The binder, a nanobody, covered a stretch of β-strands on the PhnB protein, together with the loops beside them. This surface mixed methionines and other nonpolar side chains with histidines, serines and a few charged residues.

Target sequence: MKRIDAYLFFENECREAMTFYQQCLGGDLSLMPMGESAVADQMPADKKDLIMHSSLINGGVILHGADNCMGNTLVKGKTMALSLNCSSDEELHDIYNKLSAGGTATHTPRVEFWGDTFGMLTDKFGVDWMLSYRPQE

Starting nanobody: QVQLVESGGGLVQAGGSLRLSCAASRSIISLFTTGWYRQAPGKQRELVADIDIVGDTDYADSVKGRFTIARDNAKNTAYLQMNSLKPEDTAVYYCNARLTGQYRIDLWGQGTQVTVSS

All structures and effects of mutation were inferred by computation rather than measured. Residues were numbered sequentially along each chain, not by an antibody convention. Each variant was made from, and compared with, the best design so far, called the template.

The modelled interface after mutation of I to V at position 28, in CDR1, was plausibly more stable. Isoleucine had rested against target M32, whereas the shorter valine only grazed it, and binder Q102 lost a hydrogen bond to the backbone of target D67. These losses did not explain the gain. The variant became the template.

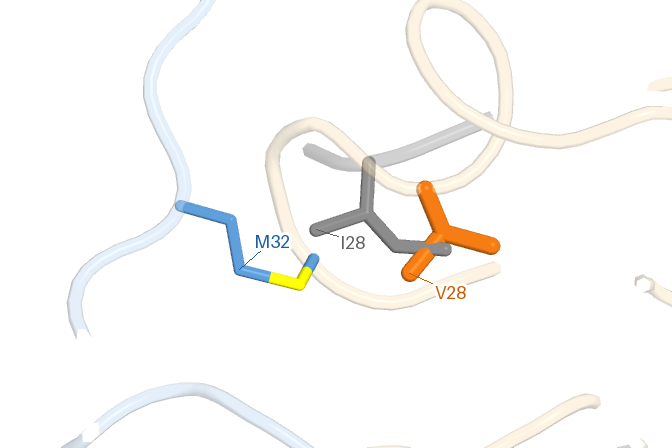
I to V at position 28 beside target M32, with the old side chain gray, the new one orange and target residues blue. In every panel, a dashed line is a polar contact in that particular model; the description keeps to bonds found in a majority of the models.

Predicted engagement of the target waned on mutation of Q to H at position 102, in CDR3. Histidine kept the contact with target F9 and added one with M70, but binder I105 parted from target A38. The rigid ring may have fitted less easily than the flexible amide.

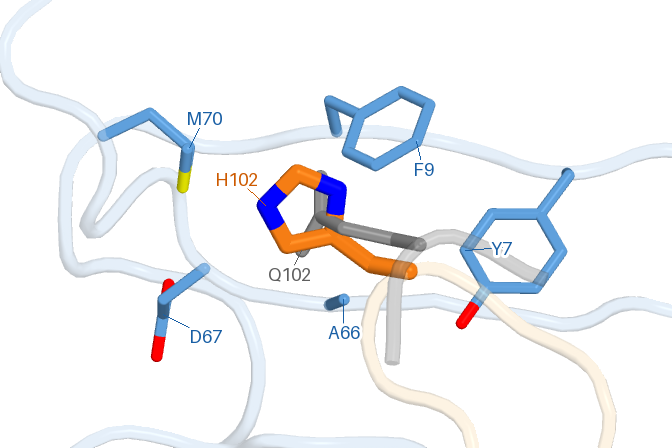
Q to H at position 102, with target Y7, F9, A66, D67 and M70.

Modelling V to W at position 54, in CDR2, suggested much poorer binding. Valine had nestled against target R3, I57 and I62, whereas the tryptophan variant could not be placed reliably on the target. The indole was probably too large for this site.

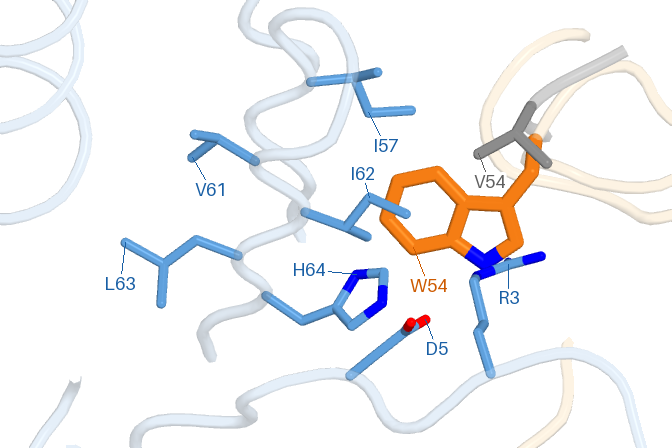
V to W at position 54, laid onto the earlier design's pose, with target R3, I57, I62 and H64.

Introduced together, I to N at position 53 (CDR2) and I to L at position 105 (CDR3) greatly impaired predicted binding. Asparagine stayed against target I57 and hydrogen-bonded to S55, while leucine kept target M52 but lost A38. Binder D56 gained a salt bridge with target R3. The new polar contacts may not have made up for poorer nonpolar packing, although neither mutation could be blamed alone.

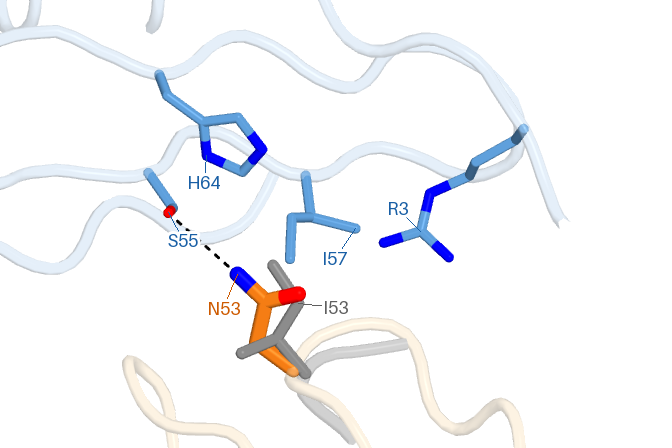
I to N at position 53, with target R3, S55, I57 and H64.

The predicted interface after S to G at position 30, in CDR1, was plausibly less stable. The serine had hydrogen-bonded to the target's own S30, which glycine hardly reached. Binder V28 settled against target M32, but binder I105 left target A38. Removing the hydroxyl, and perhaps loosening the loop, offered a likely explanation.

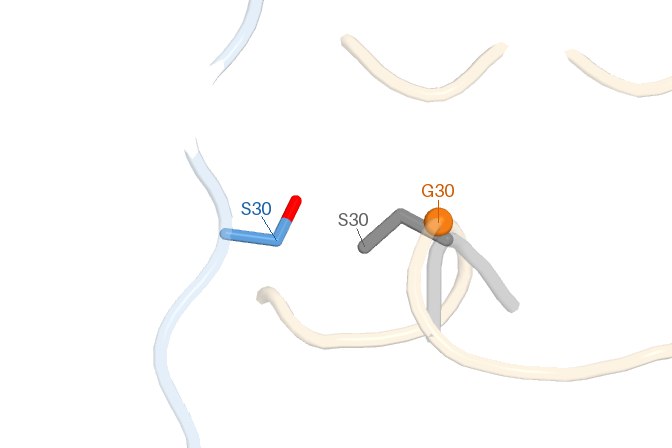
S to G at position 30, with target S30.

With Q to L at position 102, computed engagement of the target weakened. Leucine lay against target F9 as glutamine had, and binder Y103 gained a hydrogen bond to the backbone of target C69. The contacts gave no clear cause, but with both histidine and leucine faring worse, the site appeared to prefer a flexible polar side chain.

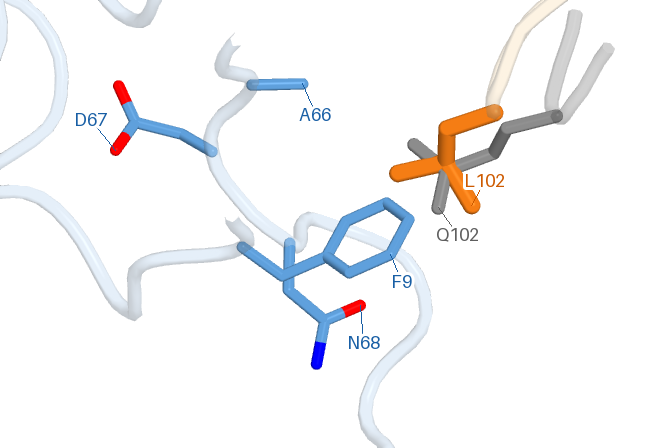
Q to L at position 102, with target F9, A66, D67 and N68.

Modelling I to H at position 53 pointed to poorer binding. Histidine traded the contact with target I57 for one with H64 and a hydrogen bond to D5. Binder R26, D56 and Q102 gained contacts with target E36, R3 and D67, respectively, while binder I105 lost target A38. As with asparagine, added polar bonds seemed a poor substitute for an aliphatic side chain against target I57.

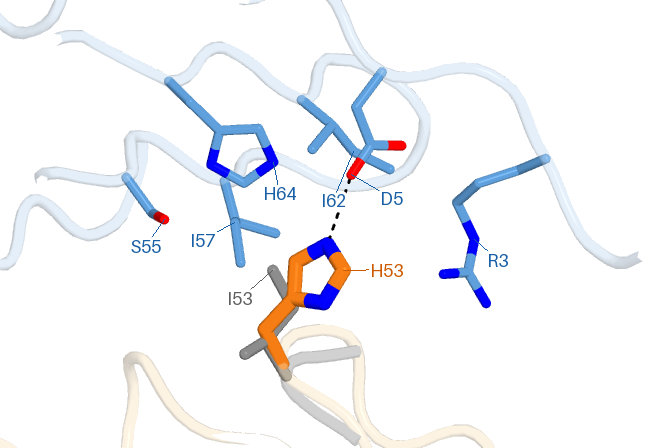
I to H at position 53, with target D5, I57 and H64 among the residues drawn.

When introduced into CDR1, L to I at position 31 impaired predicted binding. Leucine had spanned target S30, M32, H53, S54 and S55, and isoleucine no longer reached the last two. Binder V28 gained contact with target M32, and binder Q102 with the backbone of target D67. Branching nearer the backbone probably left this patch less well filled.

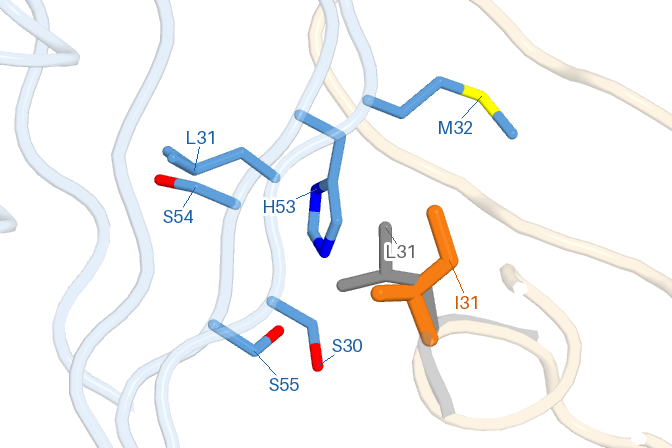
L to I at position 31, with target S30, L31, M32, H53, S54 and S55.

The computed interface after L to I at position 99, in CDR3, was plausibly less stable. Both isomers lay against target H53. Binder Q102 regained its bond to the target D67 backbone, but binder I105 lost target A38, so the altered branching may have shifted the loop.

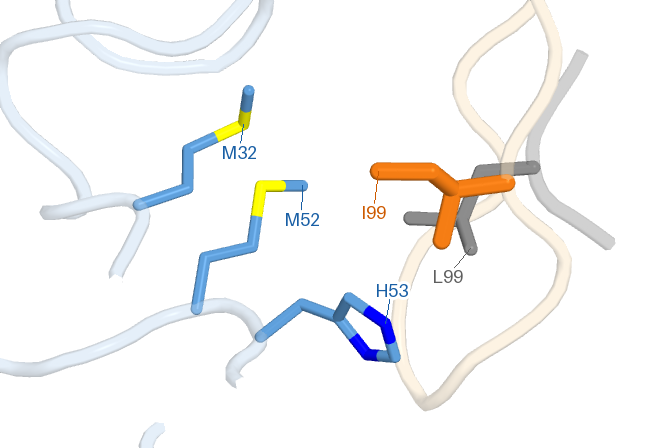
L to I at position 99, with target M32, M52 and H53.

For the variant combining F to L at position 32 (CDR1) with D to W at position 52 (CDR2), predicted engagement fell sharply, and no dependable binding geometry emerged. Phenylalanine had contacted target M32, and aspartate had formed salt bridges with target K2 and R3. Placing a bulky neutral ring beside these positive charges was a plausible cause, but the two mutations were not separated.

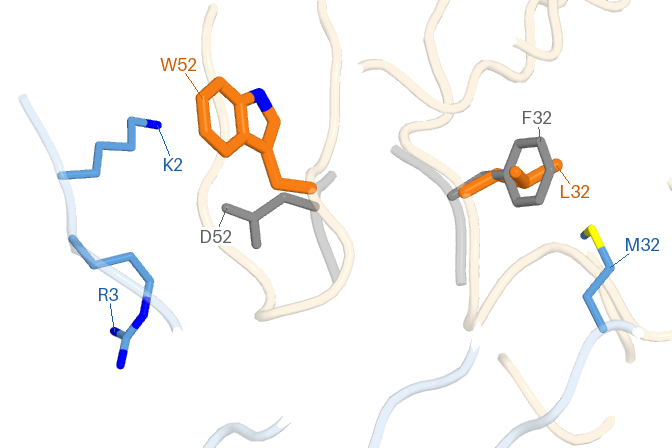
D to W at position 52 and F to L at position 32, with target K2, R3 and M32.

Modelling G to D at position 55 (CDR2) with G to S at position 101 (CDR3) suggested better binding. Neither glycine had made lasting contact with the target, nor did the aspartate. The serine reached target Y7, and binder L99 gained contact with target M52. This extra packing may have helped, though credit could not be divided between the mutations. Both entered the template.

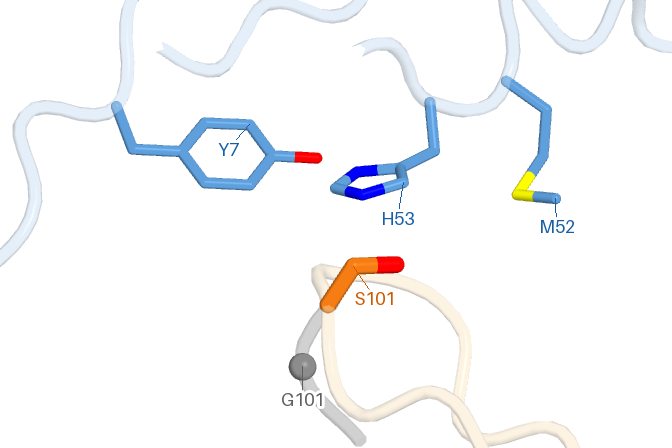
G to S at position 101, with target Y7, M52 and H53.

In this background, the reversion of V to I at position 28 impaired predicted binding. Both side chains merely brushed target M32. Binder R26 gained packing against target E36, but binder S27 lost a hydrogen bond to the target L31 backbone and binder L99 lost target M52. The repeated preference for valine may have reflected how the loop was seated.

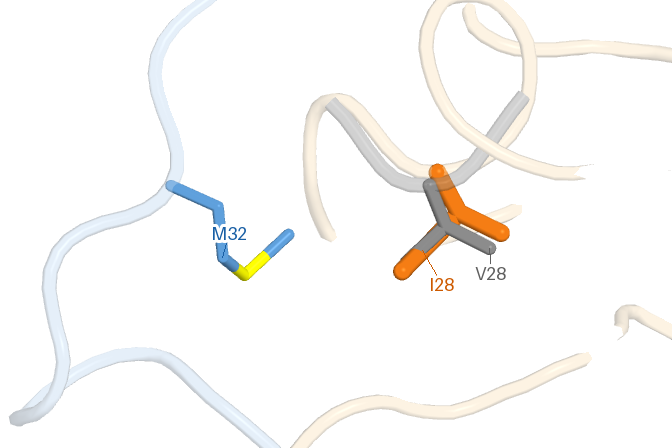
V to I at position 28, with target M32.

The modelled interface after L to S at position 31 was plausibly far less stable. Serine hydrogen-bonded to target S30 but gave up all of leucine's packing, from target S30 to M32 and from H53 to S55. Binder S27 also lost its bond to the target backbone. Together with the milder effect of isoleucine, this implied that both the bulk and the shape of leucine mattered.

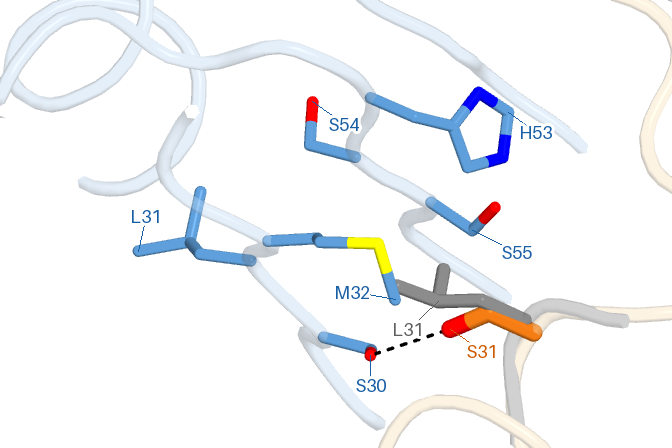
L to S at position 31, with target S30, L31, M32, H53, S54 and S55.

Predicted engagement declined with I to L at position 105 on its own. Leucine retained target A38 and M52, but binder R26 lost its salt bridge with target E36, and binder S27 and L99 lost their contacts with target L31 and M52. The cost was probably indirect, through a small shift of the binder.

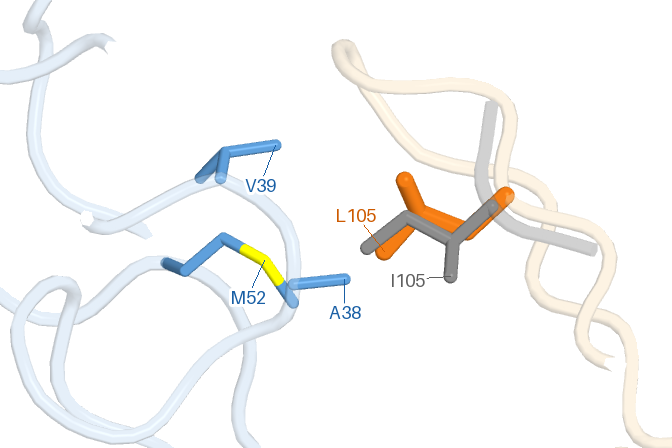
I to L at position 105, with target A38, V39 and M52.

Modelling F to Y at position 32 suggested essentially unchanged binding. Phenylalanine had leaned on target M32, while tyrosine only skimmed M32 and M52. The added hydroxyl appeared tolerable, and the template kept phenylalanine.

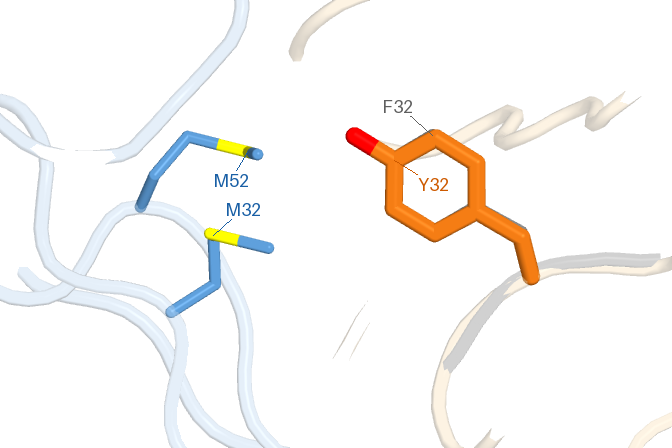
F to Y at position 32, with target M32 and M52.

When introduced into CDR3, T to S at position 100 had little effect on predicted binding. Neither residue made persistent contact with the target, so the lost methyl group presumably mattered little. Threonine was retained.

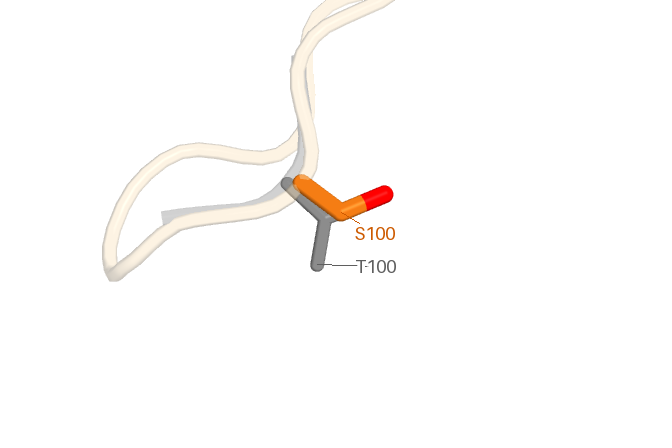
T to S at position 100, with no target residue close enough to be drawn.

The predicted interface after S to Y at position 101 was plausibly more stable. Serine had touched only target Y7, whereas tyrosine lay against Y7, H53 and H64 and hydrogen-bonded to H64. Binder Q102 also gained a hydrogen bond to target Y7. A ring with a polar tip probably suited this cluster of aromatic, hydrogen-bonding side chains, and the mutation was kept.

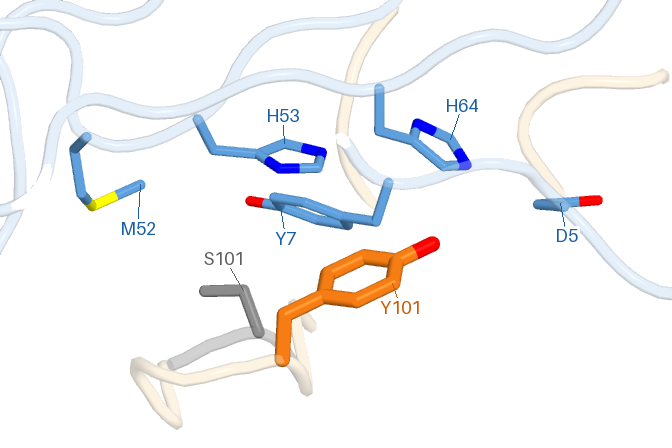
S to Y at position 101, with target D5, Y7, M52, H53 and H64.

This variant was the best overall. It differed from the starting nanobody by V28, D55 and Y101, and was predicted to bind far better, with a confidently modelled interface.

Final nanobody: QVQLVESGGGLVQAGGSLRLSCAASRSVISLFTTGWYRQAPGKQRELVADIDIVDDTDYADSVKGRFTIARDNAKNTAYLQMNSLKPEDTAVYYCNARLTYQYRIDLWGQGTQVTVSS

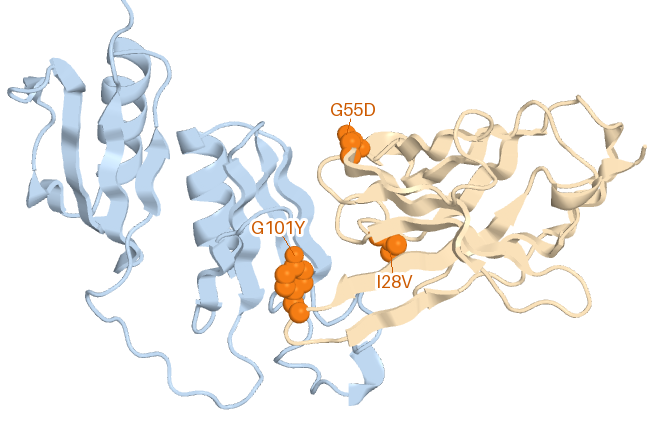
The final complex, with the target pale blue, the binder pale orange and side chains that differ from the start as orange spheres.

Overall, the predictions favored a binder that covered the target's strands with well-fitting nonpolar side chains: L31 over target M32 and H53 to S55, I53 and a compact V54 against target I57 and I62, L99 on target H53, and I105 on target A38 and M52. Tyrosine at position 101 suited the target's Y7, H53 and H64. Polar support came from binder S30 at target S30, a flexible Q102 near target Y7 and F9, and acidic D52 and D56 facing target R3 and K2. Binder Y103 lay among target methionines but was never varied. Valine was preferred to isoleucine at position 28, while positions 32 and 100 accepted conservative changes. The predictions argued against bulk at position 54, polar residues at 31 or 53, glycine at 30, and even exchanges of leucine and isoleucine at 31, 99 and 105.